Designing a minibinder against mite group 2 allergen-like Ixo r 2

How can a small helical protein grip a surface of strands and loops where oily side chains mingle with amides, charges and exposed backbone? Burying nonpolar surface pays only if the shapes fit, and a polar group stripped of water needs a new partner. This is the problem posed by a site on mite group 2 allergen-like Ixo r 2, from Sciaridae.

Target sequence: MLSYLLAVAFIPAVVFGHHHILPCPGGLPTPTAVRVQGCDSFPCYINSGDLVSYEVDFVQPHTTDALTLALNATVFGVEREVTLPPGASNACNSLIGASCPVSEGQSVTQGTTIPVFTEYHGGIPAQLRFQISHTMHGHEHICVCTLVNFIIN

Starting binder: DEEILQALGKPPPNASPAEREQARQQREFTKKHLRAFLKKTTSPRLRRIARRVLRNIRRLDRAAAAQ

Predicted starting complex, target first:
């Protein structure tokens, strides 16, 4: 009796996060990783009106109990601030596996889901600027900044 | 606005070689996808916007070549 067959372990294709890091201009602190759900390579193709989930890993530069998220998109050479749900600009609400306060030198993951603009479609290039900051003595200090390129279908 | 130009591929003042290359790659990315968009779109308004952005990027290309 012939027995054969490789037990082929069908491992689902793991969609690796987007690991191409685009620094913000001016030498701002960069993340250690960027992941966009459903995107395994640059650029990320997203559909108008869909939701996009992301995660960003970074090293916190100073101990703080407050983190501010800012998202700004440039589409067709026009900057649009991404509208966040109430409380979502407080990045302490969207840390993964940690909570504020966060310590100097701590590895932190922040992630959330944002809506894709509904007025742009048909393969339009867009760039998202992702920034997390905190305030020290009345001054804003950037903890991490990165750019992500998208194509909006 | 300076942030818009940087998103289109204007390098920062006193850019490092790596920053200049990233800016060049950003200019190429945007040109490639806007040219593809222009082949498909039927909107005269969006065509005018896309052509204006391409003109700005070509100006940035010329500025980079002069350095």
């Amino acid at each position: 009796m012939l027995s054969y067959l490789l037990a082929v372990a069908f491992i689902p294709a793991v969609v690796f996060g987007h690991h191409h890091i685009l620094p913000c201009p001016g030498g701002l602190p960069t993340p250690t990783a960027v992941r966009v759900q459903g995107c395994d390579s640059f650029p990320c193709y997203i559909n108008s009106g869909d939701l996009v989930s992301y995660e960003v890993d970074f090293v916190q530069p100073h101990t703080t109990d407050a983190l501010t998220l800012a998202l700004n998109a440039t589409v067709f050479g026009v900057e649009r601030e991404v509208t966040l749900p109430p409380g979502a600009s407080n990045a302490c609400n969207s840390l993964i596996g940690a909570s504020c306060p966060v310590s100097e030198g701590q590895s932190v993951t922040q992630g959330t889901t944002i809506p894709v603009f509904t007025e742009y479609h048909g393969g339009i290039p867009a760039q998202l600027r992702f920034q997390i900051s905190h305030t020290m003595h009345g001054h804003e200090h950037i903890c991490v900044c990165t750019l992500v390129n998208f194509i909006i279908n | 606005d300076e942030e818009i130009l940087q998103a289109l591929g204007k390098p920062p003042p006193n850019a490092s070689p790596a920053e200049r290359e990233q800016a060049r790659q950003q200019r190429e990315f945007t040109k490639k996808h806007l040219r593809a968009f222009l082949k498909k779109t039927t909107s005269p308004r969006l065509r005018r916007i896309a052509r204006r952005v391409l003109r700005n990027i070509r100006r940035l290309d010329r500025a980079a070549a002069a350095q």

All structures and outcomes here are computed predictions, and none has been confirmed by experiment. Each candidate makes swaps in the template, the best binder so far.

1. Q: What follows from asparagine in place of Glu19 and isoleucine in place of Phe37, both in helix 1?
A: The candidate is predicted to bind far worse and is dropped. Glu19 hydrogen-bonds to the target's Gly26 backbone, and Phe37 rests against target Phe76, Gly122 and Ile124. The altered binder cannot be placed reliably, and neither swap can be singled out.

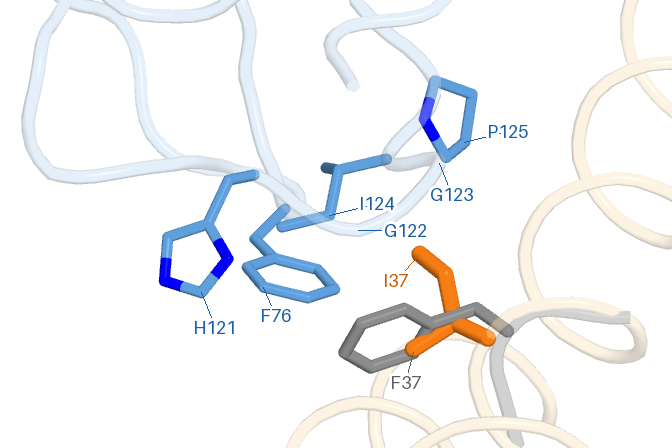
Isoleucine (orange) in place of Phe37 (gray), overlaid on the template's pose, with target residues including Phe76 and Ile124 in blue. Each close-up shows one of several predicted models, with close polar atoms joined by dashes; only those that persist from model to model count as bonds in the text.

2. Q: What about lysine in place of Ile4, in the opening loop, with phenylalanine in place of His33, in helix 1?
A: The modelled interface deteriorates sharply, so the template stands. Ile4 touches target Gly77, and His33 lies against target Pro125 and Ile151. No dependable arrangement emerges to show which swap does the harm.

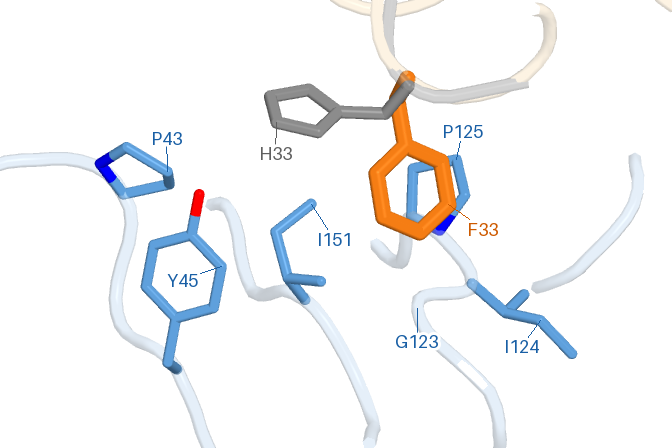
Phenylalanine in place of His33, overlaid on the template's pose near target Pro125 and Ile151.

3. Q: How does tryptophan in place of Glu19 fare with serine in place of Phe29, also in helix 1?
A: The pair is expected to reduce affinity greatly and is discarded. Phe29 spans target Pro43, Pro125, Asn149 and Ile151, a patch serine probably cannot cover. However, Glu19's hydrogen bond is also at stake, and the new pose is uncertain.

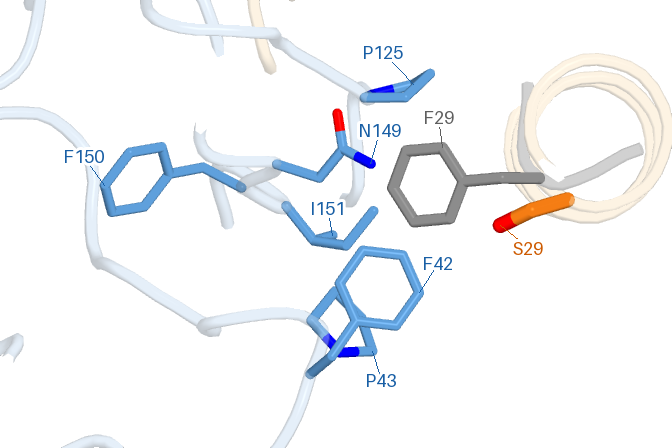
Serine in place of Phe29, overlaid on the template's pose near target Pro43 and Ile151.

4. Q: What does leucine in place of Phe37 do alone?
A: It is predicted to impair binding, so Phe37 stays. Leucine still meets target Phe76 and Ile124 but misses Gly122, and that reduced coverage may explain the cost.

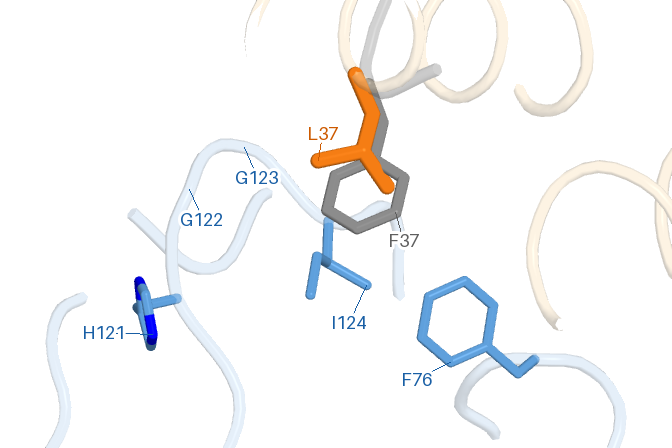
Leucine in place of Phe37, beside target Phe76, Gly122 and Ile124.

5. Q: What happens with asparagine in place of Gln26, in helix 1?
A: Predicted binding is far worse, and the swap is rejected. Gln26 hydrogen-bonds to target Gln127 and Asn149. Asparagine offers the same amide one carbon shorter, suggesting that reach matters, though there is no trustworthy pose to check.

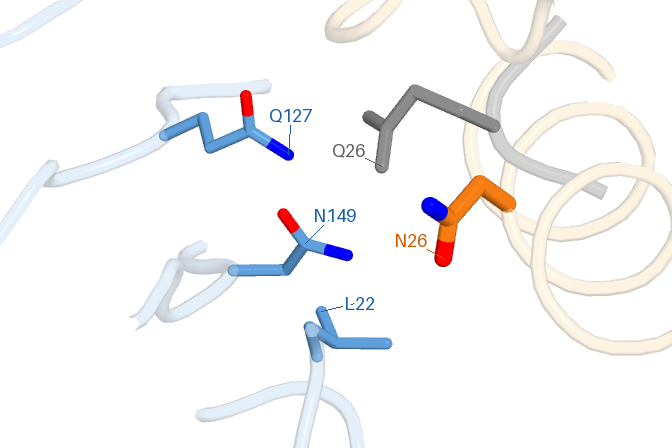
Asparagine in place of Gln26, beside target Leu22, Gln127 and Asn149.

6. Q: And isoleucine in place of Phe29?
A: This is predicted to impair binding severely, leaving the template unchanged. The binder's placement becomes uncertain. Since isoleucine is also hydrophobic, the target patch around Pro43 and Ile151 seems to need phenylalanine's particular shape.

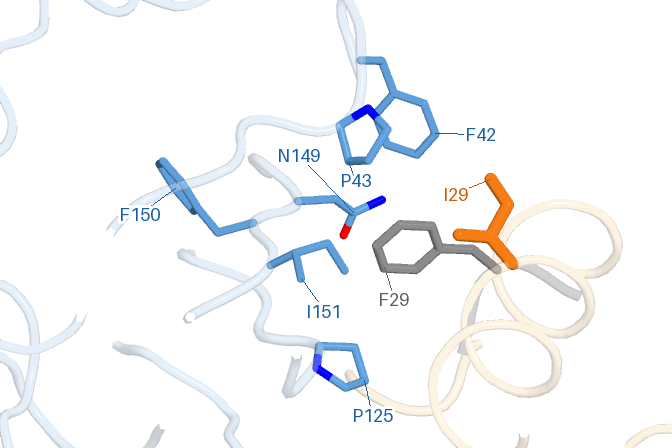
Isoleucine in place of Phe29, overlaid on the template's pose near target Pro43 and Ile151.

7. Q: In helix 2, what comes of tyrosine in place of Leu46 and leucine in place of Ile49?
A: The modelled interface improves, and this becomes the template. Both positions keep touching target Phe76, while Tyr46 also reaches target Tyr120 and hydrogen-bonds to the Glu119 backbone. A ring tipped with a hydroxyl plausibly suits that loop, but the gain belongs to the pair.

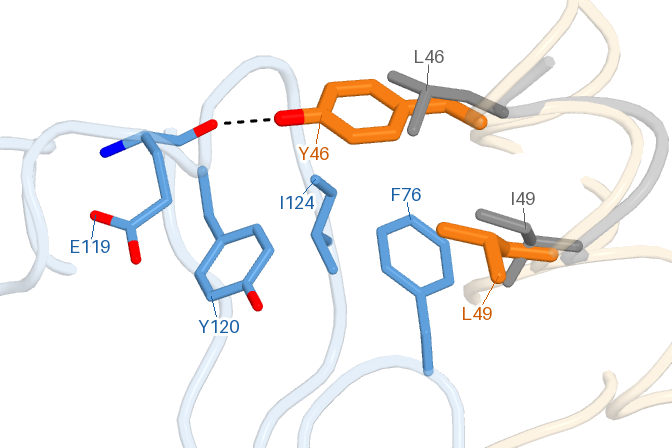
Tyrosine in place of Leu46 and leucine in place of Ile49, beside target Phe76, Glu119 and Tyr120.

8. Q: What results from alanine in place of Gln6, in the opening loop, with leucine in place of Glu19?
A: The candidate is predicted to bind worse and is set aside. Ala6 keeps the contact with target Pro25. Glu19 only grazes the target in this template, and Leu19 makes no lasting contact. Elsewhere, binder Ala7 gains a backbone hydrogen bond to target Gln127, while binder Ile4, Pro12 and Phe37 lose packing, so the cost may be indirect.

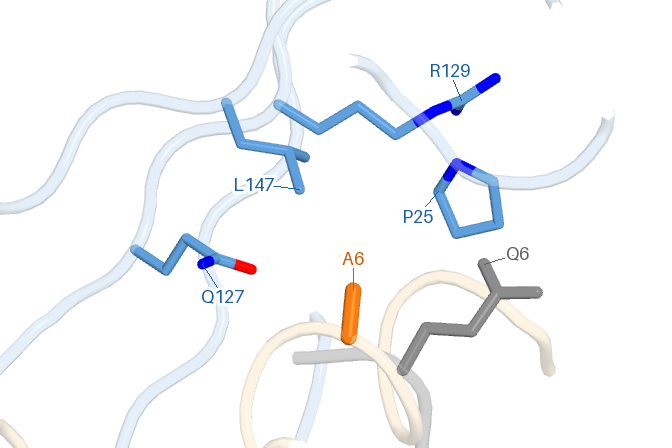
Alanine in place of Gln6, beside target Pro25 and Gln127.

9. Q: How does tryptophan in place of Phe37 fare?
A: It is expected to reduce affinity greatly and is not kept. Tryptophan retains target Phe76, Gly122 and Ile124, adds Gly123, and hydrogen-bonds to the His121 backbone. These contacts do not explain the loss.

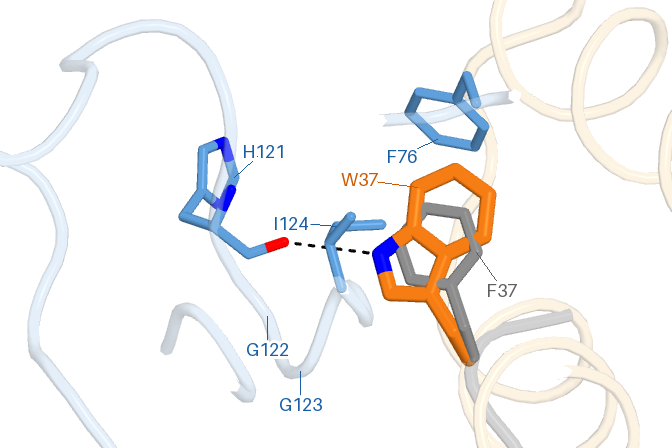
Tryptophan in place of Phe37, beside target Phe76, His121 and Gly123.

10. Q: What about tryptophan in place of Phe29, with isoleucine back in place of Leu49?
A: The modelled interface deteriorates badly, and the template stands. Trp29 trades target Pro43 for Phe42 and Phe150, Ile49 still touches target Phe76, and binder Gln22 loses target Leu22. The larger ring may shift helix 1, although the reversal at 49 could contribute.

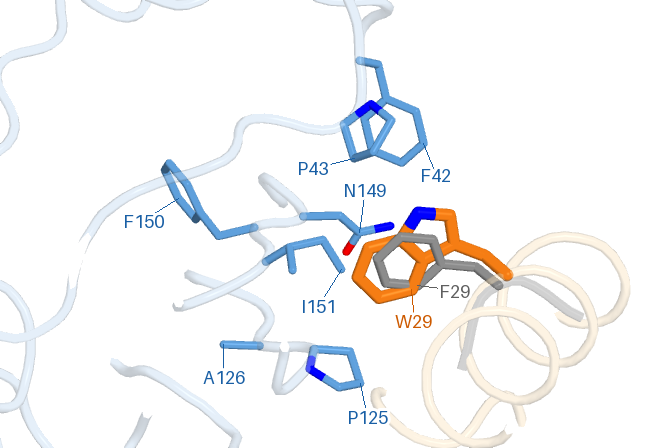
Tryptophan in place of Phe29, beside target Phe42, Pro43 and Phe150.

11. Q: What if leucine in place of Phe37 comes with threonine in place of Val53, in helix 2?
A: The candidate is predicted to bind better and becomes the template. Leu37 again gives up target Gly122. Thr53, shaped like valine, stays against target Phe76 and adds a hydrogen bond to its backbone, while binder Tyr46 gains target His121. The new bond may offset leucine's earlier cost, but the template has changed since candidate 4, so threonine's share is not isolated.

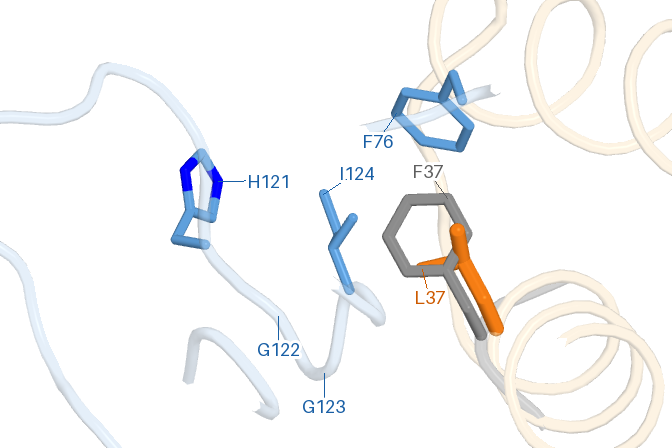
Leucine in place of Phe37, beside target Phe76, His121 and Ile124.

12. Q: What follows from valine in place of Phe29 and, in helix 2, leucine in place of Ala50?
A: Predicted binding is much worse, and both are dropped. Phe29 covers target Pro43, Asn149 and Ile151, whereas Ala50 merely brushes target Phe76. Valine may be too small or leucine too bulky, but no reliable pose settles it.

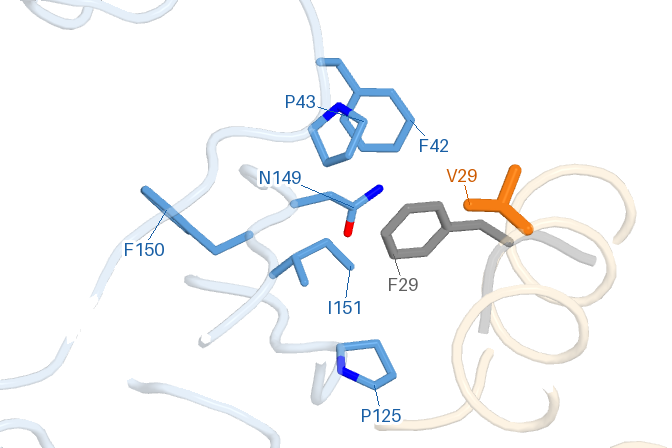
Valine in place of Phe29, overlaid on the template's pose near target Pro43 and Asn149.

13. Q: What does threonine in place of Gln26 do?
A: It is predicted to impair binding heavily, so Gln26 stays. Threonine loses the hydrogen bonds to target Gln127 and Asn149 and scarcely reaches the former. Like asparagine, it is polar but probably too short.

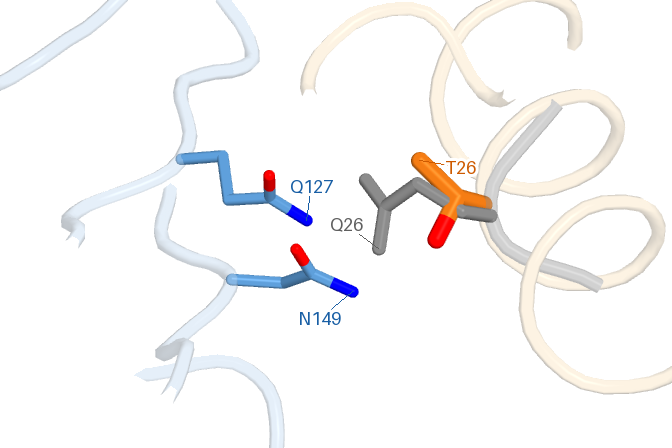
Threonine in place of Gln26, beside target Gln127 and Asn149.

14. Q: How about phenylalanine in place of Leu34, in helix 1, with glutamine in place of Tyr46?
A: Expected affinity falls steeply, and neither is kept. Leu34 nestles against target Phe76 and Pro125. Tyr46 now touches target Phe76, Tyr120, His121 and Ile124, hydrogen-bonding to the His121 backbone. Crowding at 34 or losing the ring at 46 could be responsible, but the candidate's placement is unresolved.

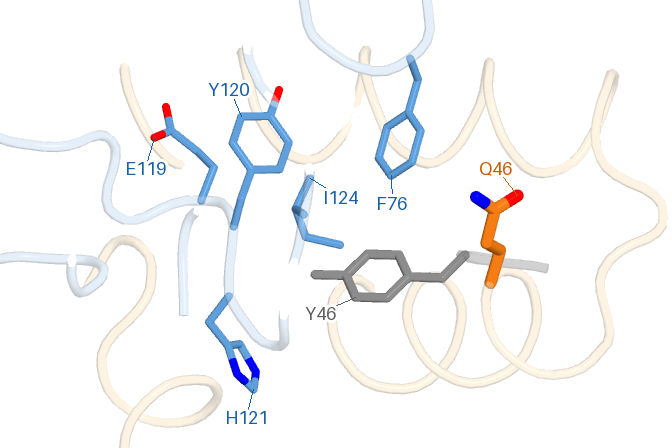
Glutamine in place of Tyr46, beside target Phe76, Tyr120 and His121.

15. Q: What happens with asparagine in place of Ile4?
A: The swap is expected to enhance affinity and joins the template. Where isoleucine simply touches target Gly77, Asn4 pairs with it backbone to backbone, hydrogen-bonds to target Thr74 and contacts Glu79. Binder Glu2 gains a backbone pairing with target Glu79, and binder Asp1 meets target Val78 and forms a salt bridge with Arg80. The small amide seems to help the loop settle along the target's strand.

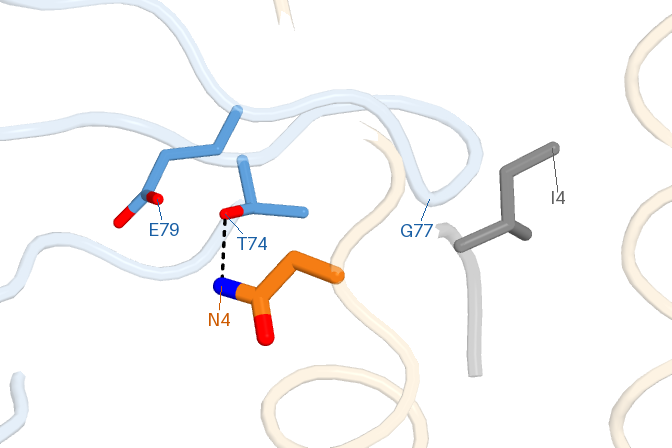
Asparagine in place of Ile4, beside target Thr74, Gly77 and Glu79.

16. Q: What comes of arginine in place of Glu2, in the opening loop, with threonine in place of Glu19?
A: Predicted binding is essentially unchanged, so the template stays. Arg2 keeps the backbone pairing with target Glu79 and replaces a like-charge encounter with a salt bridge, and binder Tyr46 gains a bond to the target's Glu119 backbone. Meanwhile, Thr19 loses the bond to target Gly26, and binder Pro12 leaves target Pro25. Gains and losses may cancel.

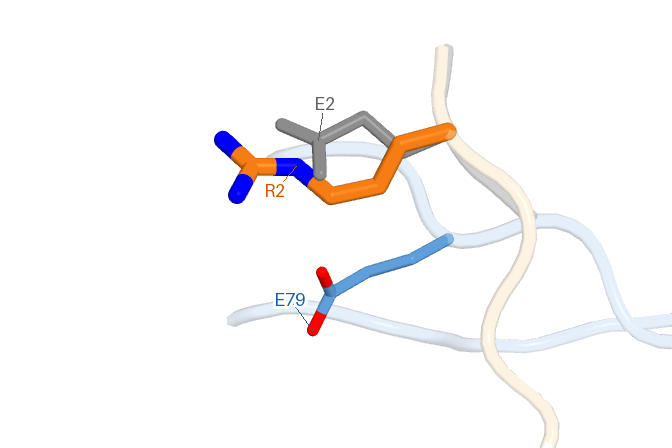
Arginine in place of Glu2, beside target Glu79.

The best design is candidate 15, which carries Asn4, Leu37, Tyr46, Leu49 and Thr53. Its interface is confidently modelled, and it is predicted to bind far better than the start.

Final binder: DEENLQALGKPPPNASPAEREQARQQREFTKKHLRALLKKTTSPRYRRLARRTLRNIRRLDRAAAAQ

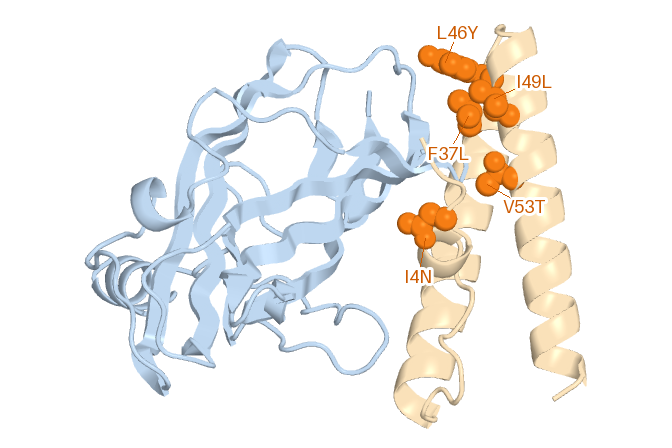
The final complex, with the target pale blue, the binder pale orange and side chains that differ from the start as orange spheres.

The predictions favor two anchors in the binder's helix 1: glutamine at 26, long enough to bond with target Gln127 and Asn149, and phenylalanine at 29, against target Pro43 and Ile151. Around target Phe76, they favor leucines at 34, 37 and 49 together with a backbone-bonding threonine at 53, plus tyrosine at 46 reaching target Tyr120 and His121. The gains in this region come from paired swaps, and leucine at 37 alone is unfavorable in the starting binder. At position 4, they favor a small amide beside target Thr74.

They argue against shorter polar residues at 26, against replacing Phe29, and against tryptophan at 37, where added contacts accompany much worse predicted binding.